# Editing a nanobody against a DUF4128 domain-containing protein

The target is a DUF4128 domain-containing protein from Methylorubrum extorquens.

Target sequence: MSVDAAIQAALYEHLKRLTLPTALPLAPEGKSFDAGGKAYLRPAYLPAEASAPHIPFDGDAEHVGLYQISVFWPAGKGIADPLAVADAIRAHFARGTEFRLNGIDLRILREPSTLPAVQEPSWLQIPVRVPWWACVTADA

Starting nanobody, numbered sequentially along its chain: QVQLVESGGGLVRTGGSLRLSCAASGSSLSLDLVKWYRQAPGLQREWIATIFRDGSTRYASSVEGRFTGSRENEETVYLYLNNLEPEDTAVYYCEVIDVDTLESYWGQGTQVTVSS

Predicted structure:
Amino acid sequence: MSVDAAIQAALYEHLKRLTLPTALPLAPEGKSFDAGGKAYLRPAYLPAEASAPHIPFDGDAEHVGLYQISVFWPAGKGIADPLAVADAIRAHFARGTEFRLNGIDLRILREPSTLPAVQEPSWLQIPVRVPWWACVTADA
Amino acid sequence: QVQLVESGGGLVRTGGSLRLSCAASGSSLSLDLVKWYRQAPGLQREWIATIFRDGSTRYASSVEGRFTGSRENEETVYLYLNNLEPEDTAVYYCEVIDVDTLESYWGQGTQVTVSS
């Protein structure tokens, strides 16, 4: 498994643990997704360029990037509910949150940012950007 | 404009110690994430340490136990190099990443030379 795939999987697994009063489906990255006109979340993995080469799984390496989780809400329903979802995402990825999966240590670097809403014909999108740091260690 | 300056390098004998510093000046860029690297001539740049805003640290296994990072304040971090060996000879760099844009800022580097 590539380092990017491992980091993305760790972020996604943490996202899956998000608890909302009404559960929202997660659109898988790189696949088509039919929301059926209902609200959903879309994550996007946005790694920074590596500053040094790394040796997968038998050498130490560190990585930095953003994880963008967009709240997609049906248009015309106001902004309060999707902003509450954005707030829940920010709390779930609060600064200093640490988690580990498959030899990847992850830390959330700063309070996630809620970006300006993007109005589309059928959707209101509210992006939430989560800055992360990850380290791949040879020994778990 | 962000200006990063590494300092504290020099010539030491095997078993010696040095304190490197990475200081930001003339910038509003927070030192939320400071990364230390080194590069010996003809080799690829190697990550060696990360210092987080809260003062916690992570190290590459090649230097763990010998190198210690610490945060002096919002604008300065240190890297203490102990029990130095000739293999530690390299130019040492700090990198600061703007965690909102992922834009990277580097210093000019400071030379560390360890003689037998």

All structures and binding effects here are computed, not measured.

## Trial 1

With p.Leu33Tyr + p.Phe52Met + p.Glu95Asp, the nanobody is predicted to bind about as tightly as the starting design, which remains the template. In CDR1, Tyr33 keeps leucine's contact with target Trp133, leaves Leu109, reaches Val64 and hydrogen-bonds to Glu62. In CDR2, Met52 retains target Leu109 and Trp133 but not Arg107. The shorter Asp95 in CDR3 gives up a hydrogen bond to target Ser51, but also escapes the like charge of Glu62. The pose shifts, and binder Lys35 loses its salt bridge to target Glu62. Gains and losses may simply cancel.

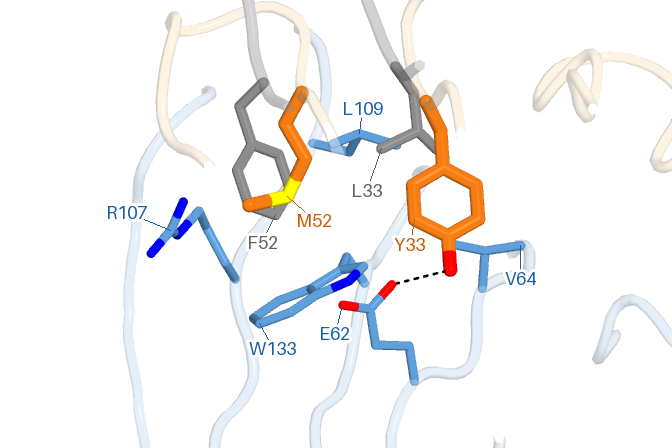
Edits p.Leu33Tyr + p.Phe52Met with target Glu62, Val64, Arg107, Leu109 and Trp133, showing old side chains in gray, new ones in orange and target residues in blue. The close-ups each come from a single predicted structure, whose polar contacts are dashed; the text goes by what most predictions agree on, which may be fewer bonds.

## Trial 2

The edit p.Ser30Asp leaves predicted binding essentially unchanged and is not kept. Ser30 in CDR1 only grazes target Arg110, whereas aspartate forms a salt bridge with it. Water may compete for this charge pair, leaving little net benefit.

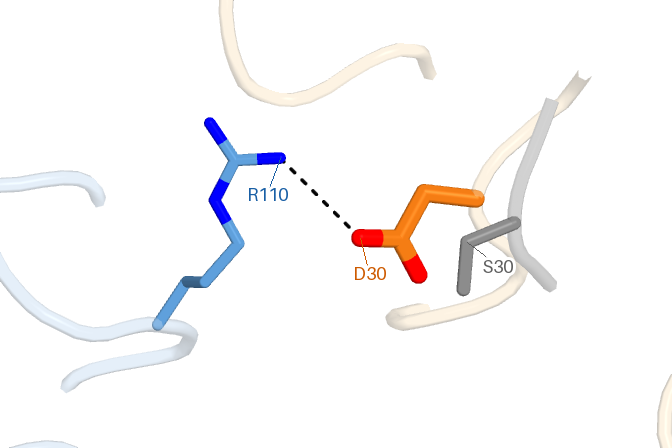
Edit p.Ser30Asp with target Arg110.

## Trial 3

A variant carrying p.Leu102Met is predicted to bind about as well as the template, so leucine stays. In CDR3, Leu102 rests against target Ala48, Gly65 and Leu66. The flexible methionine adds Val64 and Pro131, but binder Ile97 loses its own contact with target Val64. Packing appears to be redistributed more than improved.

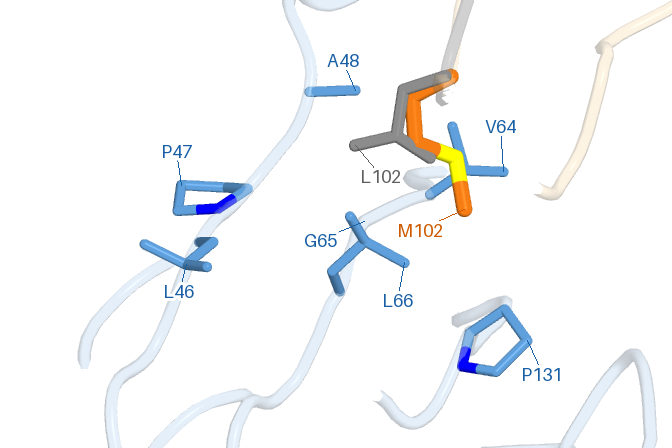
Edit p.Leu102Met with target Leu46, Pro47, Ala48, Val64, Gly65, Leu66 and Pro131.

## Trial 4

With p.Thr50Lys, the nanobody is predicted to bind far more weakly, and the edit is dropped. Thr50 in CDR2 lies against target Trp133. The variant yields no reliable pose, so its contacts are unknown, but a long, charged side chain plausibly cannot fit where threonine meets the aromatic ring.

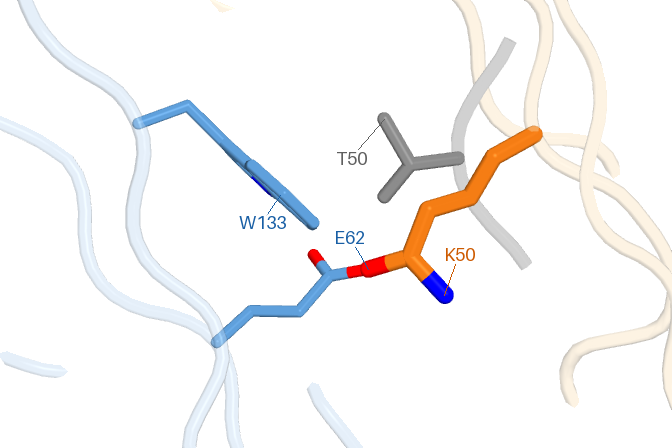
Edit p.Thr50Lys with target Glu62 and Trp133.

## Trial 5

The edit p.Asp32Leu gives a design that is predicted to bind more tightly and becomes the template. Asp32 in CDR1 packs against target Arg110 and forms a salt bridge with it, while Leu32 makes no persistent target contact. These contacts do not explain the gain, though they show that this salt bridge is dispensable.

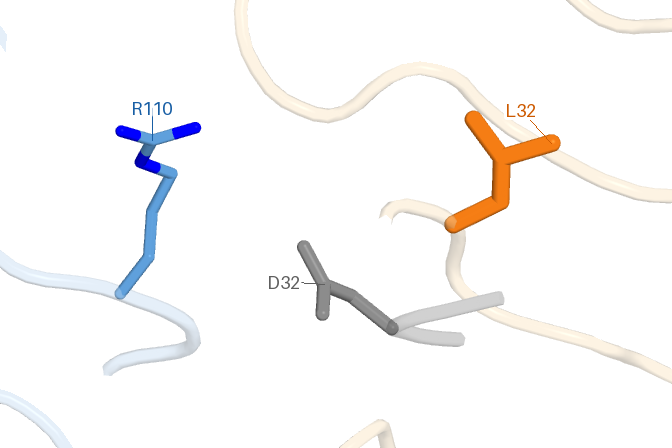
Edit p.Asp32Leu with target Arg110.

## Trial 6

Together, p.Ser56Arg + p.Tyr59Gln + p.Asp100Glu are predicted to make the nanobody bind much more weakly, and none is kept. In the template's CDR2, Ser56 hydrogen-bonds to target Arg107 and Tyr59 brushes target Asp60. Asp100 in CDR3 forms a salt bridge with target Arg110. The variant cannot be placed with confidence. An arginine beside target Arg107 could be repelled, but no edit can be singled out.

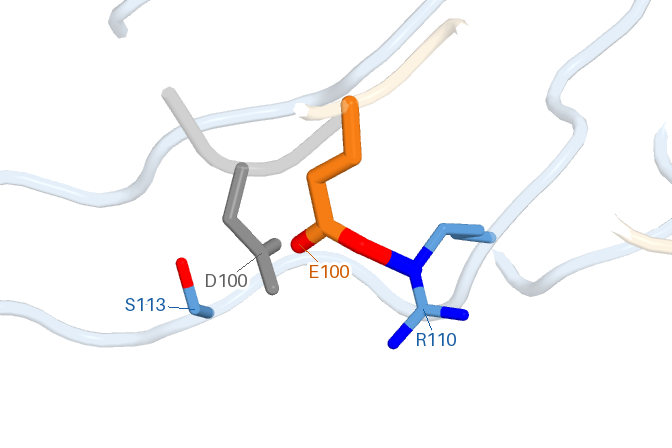
Edit p.Asp100Glu with target Arg110 and Ser113.

## Trial 7

The p.Arg58Leu variant is predicted to bind far more weakly and is set aside. Arg58 in CDR2 lies against target Trp133 and forms a salt bridge with target Asp105. No dependable pose emerges with leucine, which offers a hydrophobic surface but probably cannot replace arginine's reach and charge.

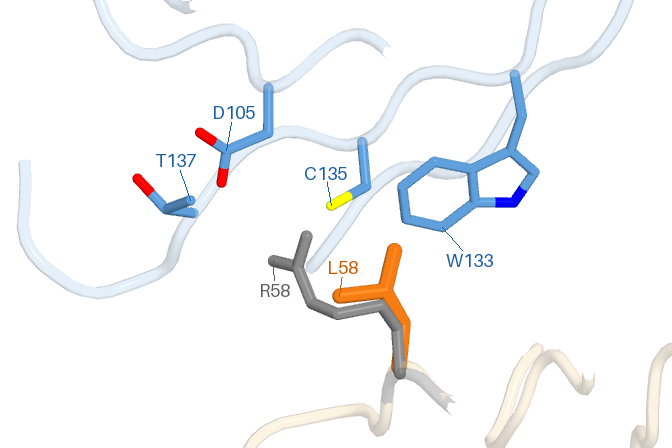
Edit p.Arg58Leu, laid onto the template's pose, with target Asp105, Trp133, Cys135 and Thr137.

## Trial 8

With p.Arg58Gly, binding is predicted to be much weaker, so the template stands. Without a side chain, position 58 holds neither target Asp105 nor Trp133. The losses spread: binder Thr50 leaves target Trp133, framework Gln44 leaves target Pro53, and framework Arg45 loses its hydrogen bond to the backbone of target Ser51. Arg58 may therefore help seat the whole nanobody.

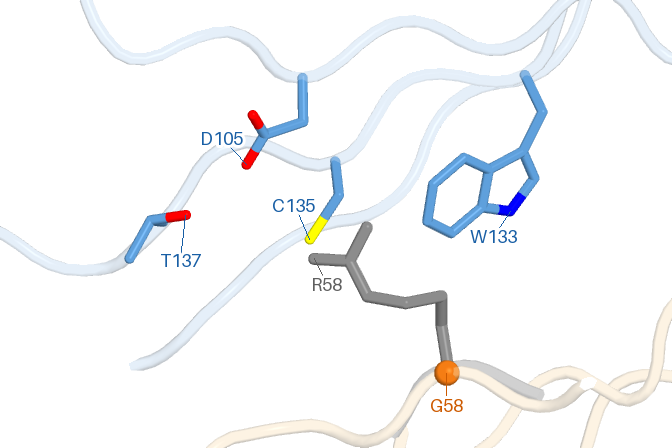
Edit p.Arg58Gly with target Asp105, Trp133, Cys135 and Thr137.

## Trial 9

The combination p.Leu33Ile + p.Lys35Arg + p.Leu102Phe is predicted to bind far more weakly and is discarded. Locally, little changes. In CDR1, Ile33 still touches target Leu109, and Arg35 preserves the salt bridge to target Glu62. Phe102 keeps leucine's partners and adds target Val64. However, framework Tyr37 and Gln44 lose their packing against the target loop from Ser51 to Pro53. The altered shapes may lift the framework away, though the responsible edit is unknown.

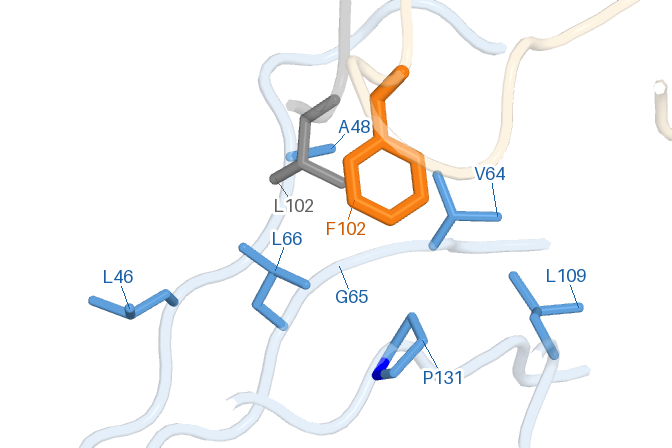
Edit p.Leu102Phe with target Leu46, Ala48, Val64, Gly65, Leu66, Leu109 and Pro131.

## Trial 10

Carrying p.Arg53Met, the nanobody is predicted to bind more tightly, making this the new template. Arg53 in CDR2 holds its positive charge close to target Arg110, while the neutral methionine packs against neighboring Leu109. The gain likely comes from trading repulsion for hydrophobic contact on this target loop.

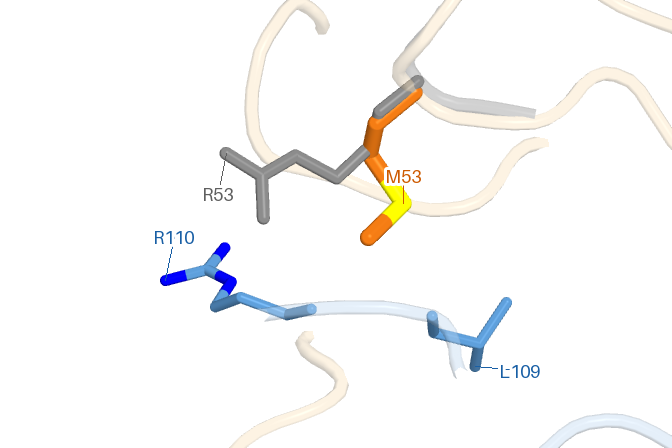
Edit p.Arg53Met with target Leu109 and Arg110.

## Trial 11

The edit p.Arg58Asn is predicted to weaken binding and is not carried forward. In this template, Arg58 bridges to target Glu98 and Asp105 and lies against Trp133, despite the nearby positive charge of target Arg107. Asparagine replaces all this with a hydrogen bond to target Glu62. Binder Ile97 gains contact with target Val64, but framework Gln44, Arg45 and Trp47 each lose contacts. A short polar side chain seems only a partial substitute.

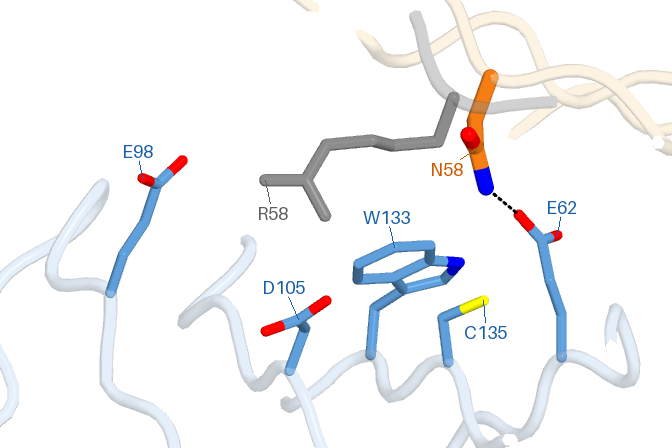
Edit p.Arg58Asn with target Glu62, Glu98, Asp105, Trp133 and Cys135.

## Trial 12

With p.Leu31Asp + p.Ile97Arg + p.Val99Pro, the design is predicted to bind more tightly, and all three edits enter the template. Position 31 in CDR1 keeps its hydrogen bond to target Arg110, made through the binder's backbone. In CDR3, Ile97 scarcely reaches target Val64, whereas Arg97 packs against it and hydrogen-bonds to target Ser51 and the backbone of Glu49. Pro99 retains target Leu109 and Arg110 but loses Pro131, and framework Trp47 gains contact with target Ala61. Arginine's reach and proline's rigidity could both help, but no edit is tested alone.

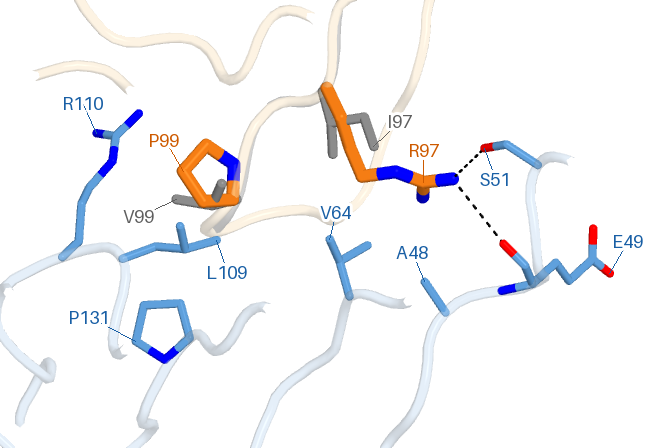
Edits p.Ile97Arg + p.Val99Pro with target Ala48, Glu49, Ser51, Val64, Leu109, Arg110 and Pro131.

## Trial 13

The variant p.Asp31Tyr + p.Thr50Arg + p.Leu102Gly is predicted to bind much more weakly, leaving the template unchanged. Beforehand, the backbone of Asp31 bonds to target Arg110, Thr50 touches target Trp133 and hydrogen-bonds to Glu62, and Leu102 covers target Ala48, Gly65 and Leu66. No trustworthy pose is found afterward. Arginine at 50 may crowd the site, as suspected for lysine, while glycine removes a packing side chain. Their effects cannot be separated from that of Tyr31.

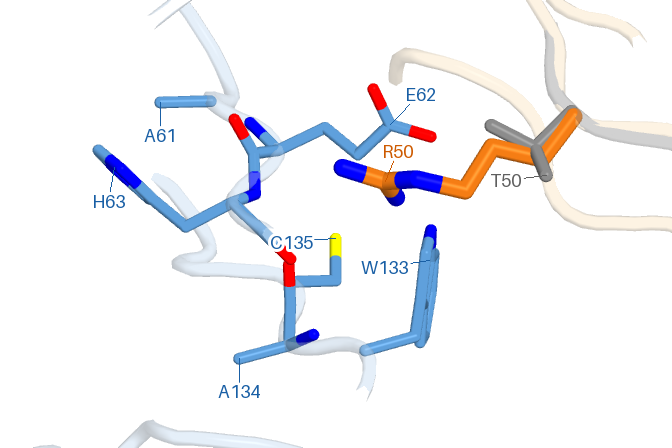
Edit p.Thr50Arg, laid onto the template's pose, with target Ala61, Glu62, His63, Trp133, Ala134 and Cys135.

## Trial 14

Under p.Arg58Lys + p.Pro99His + p.Leu102Met, predicted binding is far weaker, and the set is dropped. Lys58 still touches target Trp133 but pairs with Asp105 instead of Glu98. His99 hydrogen-bonds to target Arg110 while losing Leu109, and Met102 adds target Val64. Binder Asp31 loses its bond to target Arg110, and binder Asp100 its packing there. Since Met102 alone is neutral in an earlier template, suspicion falls more on the other two edits.

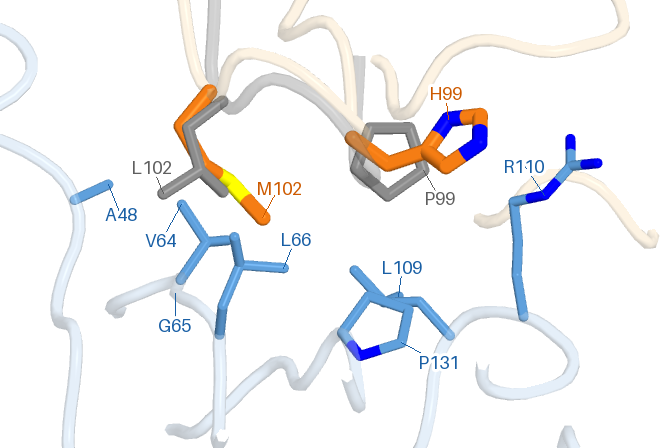
Edits p.Pro99His + p.Leu102Met with target Ala48, Val64, Gly65, Leu66, Leu109, Arg110 and Pro131.

## Trial 15

With p.Asp54Leu, the nanobody is predicted to bind far more weakly, so aspartate stays. Asp54 in CDR2 forms a salt bridge with Arg107 on a target strand. Leucine cannot pair with that charge and touches target Arg95 instead. The pose shifts, and framework Tyr37 loses target Ser51, Ala52 and Glu62, suggesting that the bridge helps orient the binder.

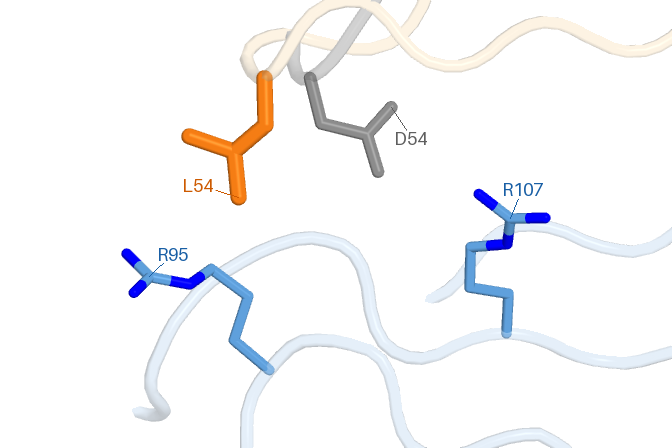
Edit p.Asp54Leu with target Arg95 and Arg107.

## The resulting design

The best design is the template from trial 12, carrying p.Leu31Asp + p.Asp32Leu + p.Arg53Met + p.Ile97Arg + p.Val99Pro. It is predicted to bind much more tightly than the starting nanobody, with a confidently modelled interface.

Final sequence: QVQLVESGGGLVRTGGSLRLSCAASGSSLSDLLVKWYRQAPGLQREWIATIFMDGSTRYASSVEGRFTGSRENEETVYLYLNNLEPEDTAVYYCEVRDPDTLESYWGQGTQVTVSS

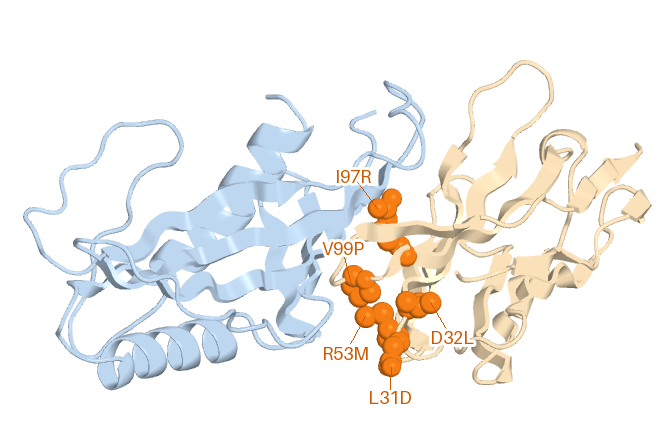
The final complex, with the target in pale blue, the binder in pale orange and side chains that differ from the start as orange spheres.

## What this target wants

The predictions favor a CDR2 fitted around target Trp133 and Arg107. That means a small residue such as threonine at binder position 50, an acid at 54, and arginine at 58 to reach both the ring and nearby target acids. Beside the target's Leu109 and Arg110 loop, they favor a neutral, hydrophobic side chain at 53 and leucine over aspartate at 32. Asp31, Arg97 and Pro99 are supported as a group, with Arg97 reaching the target loop at Glu49 and Ser51. Leucine or methionine suits 102.

The favored models also retain binder Lys35 on target Glu62, binder Asp100 on target Arg110, and the framework contacts of Tyr37, Gln44, Arg45 and Trp47, which often erode when predicted binding weakens.

The predictions argue against long, positive side chains at 50, a positive charge at 53, and replacing Asp54 or Arg58. They also caution against judging an edit by its own new contacts, which may add nothing or come at a cost elsewhere.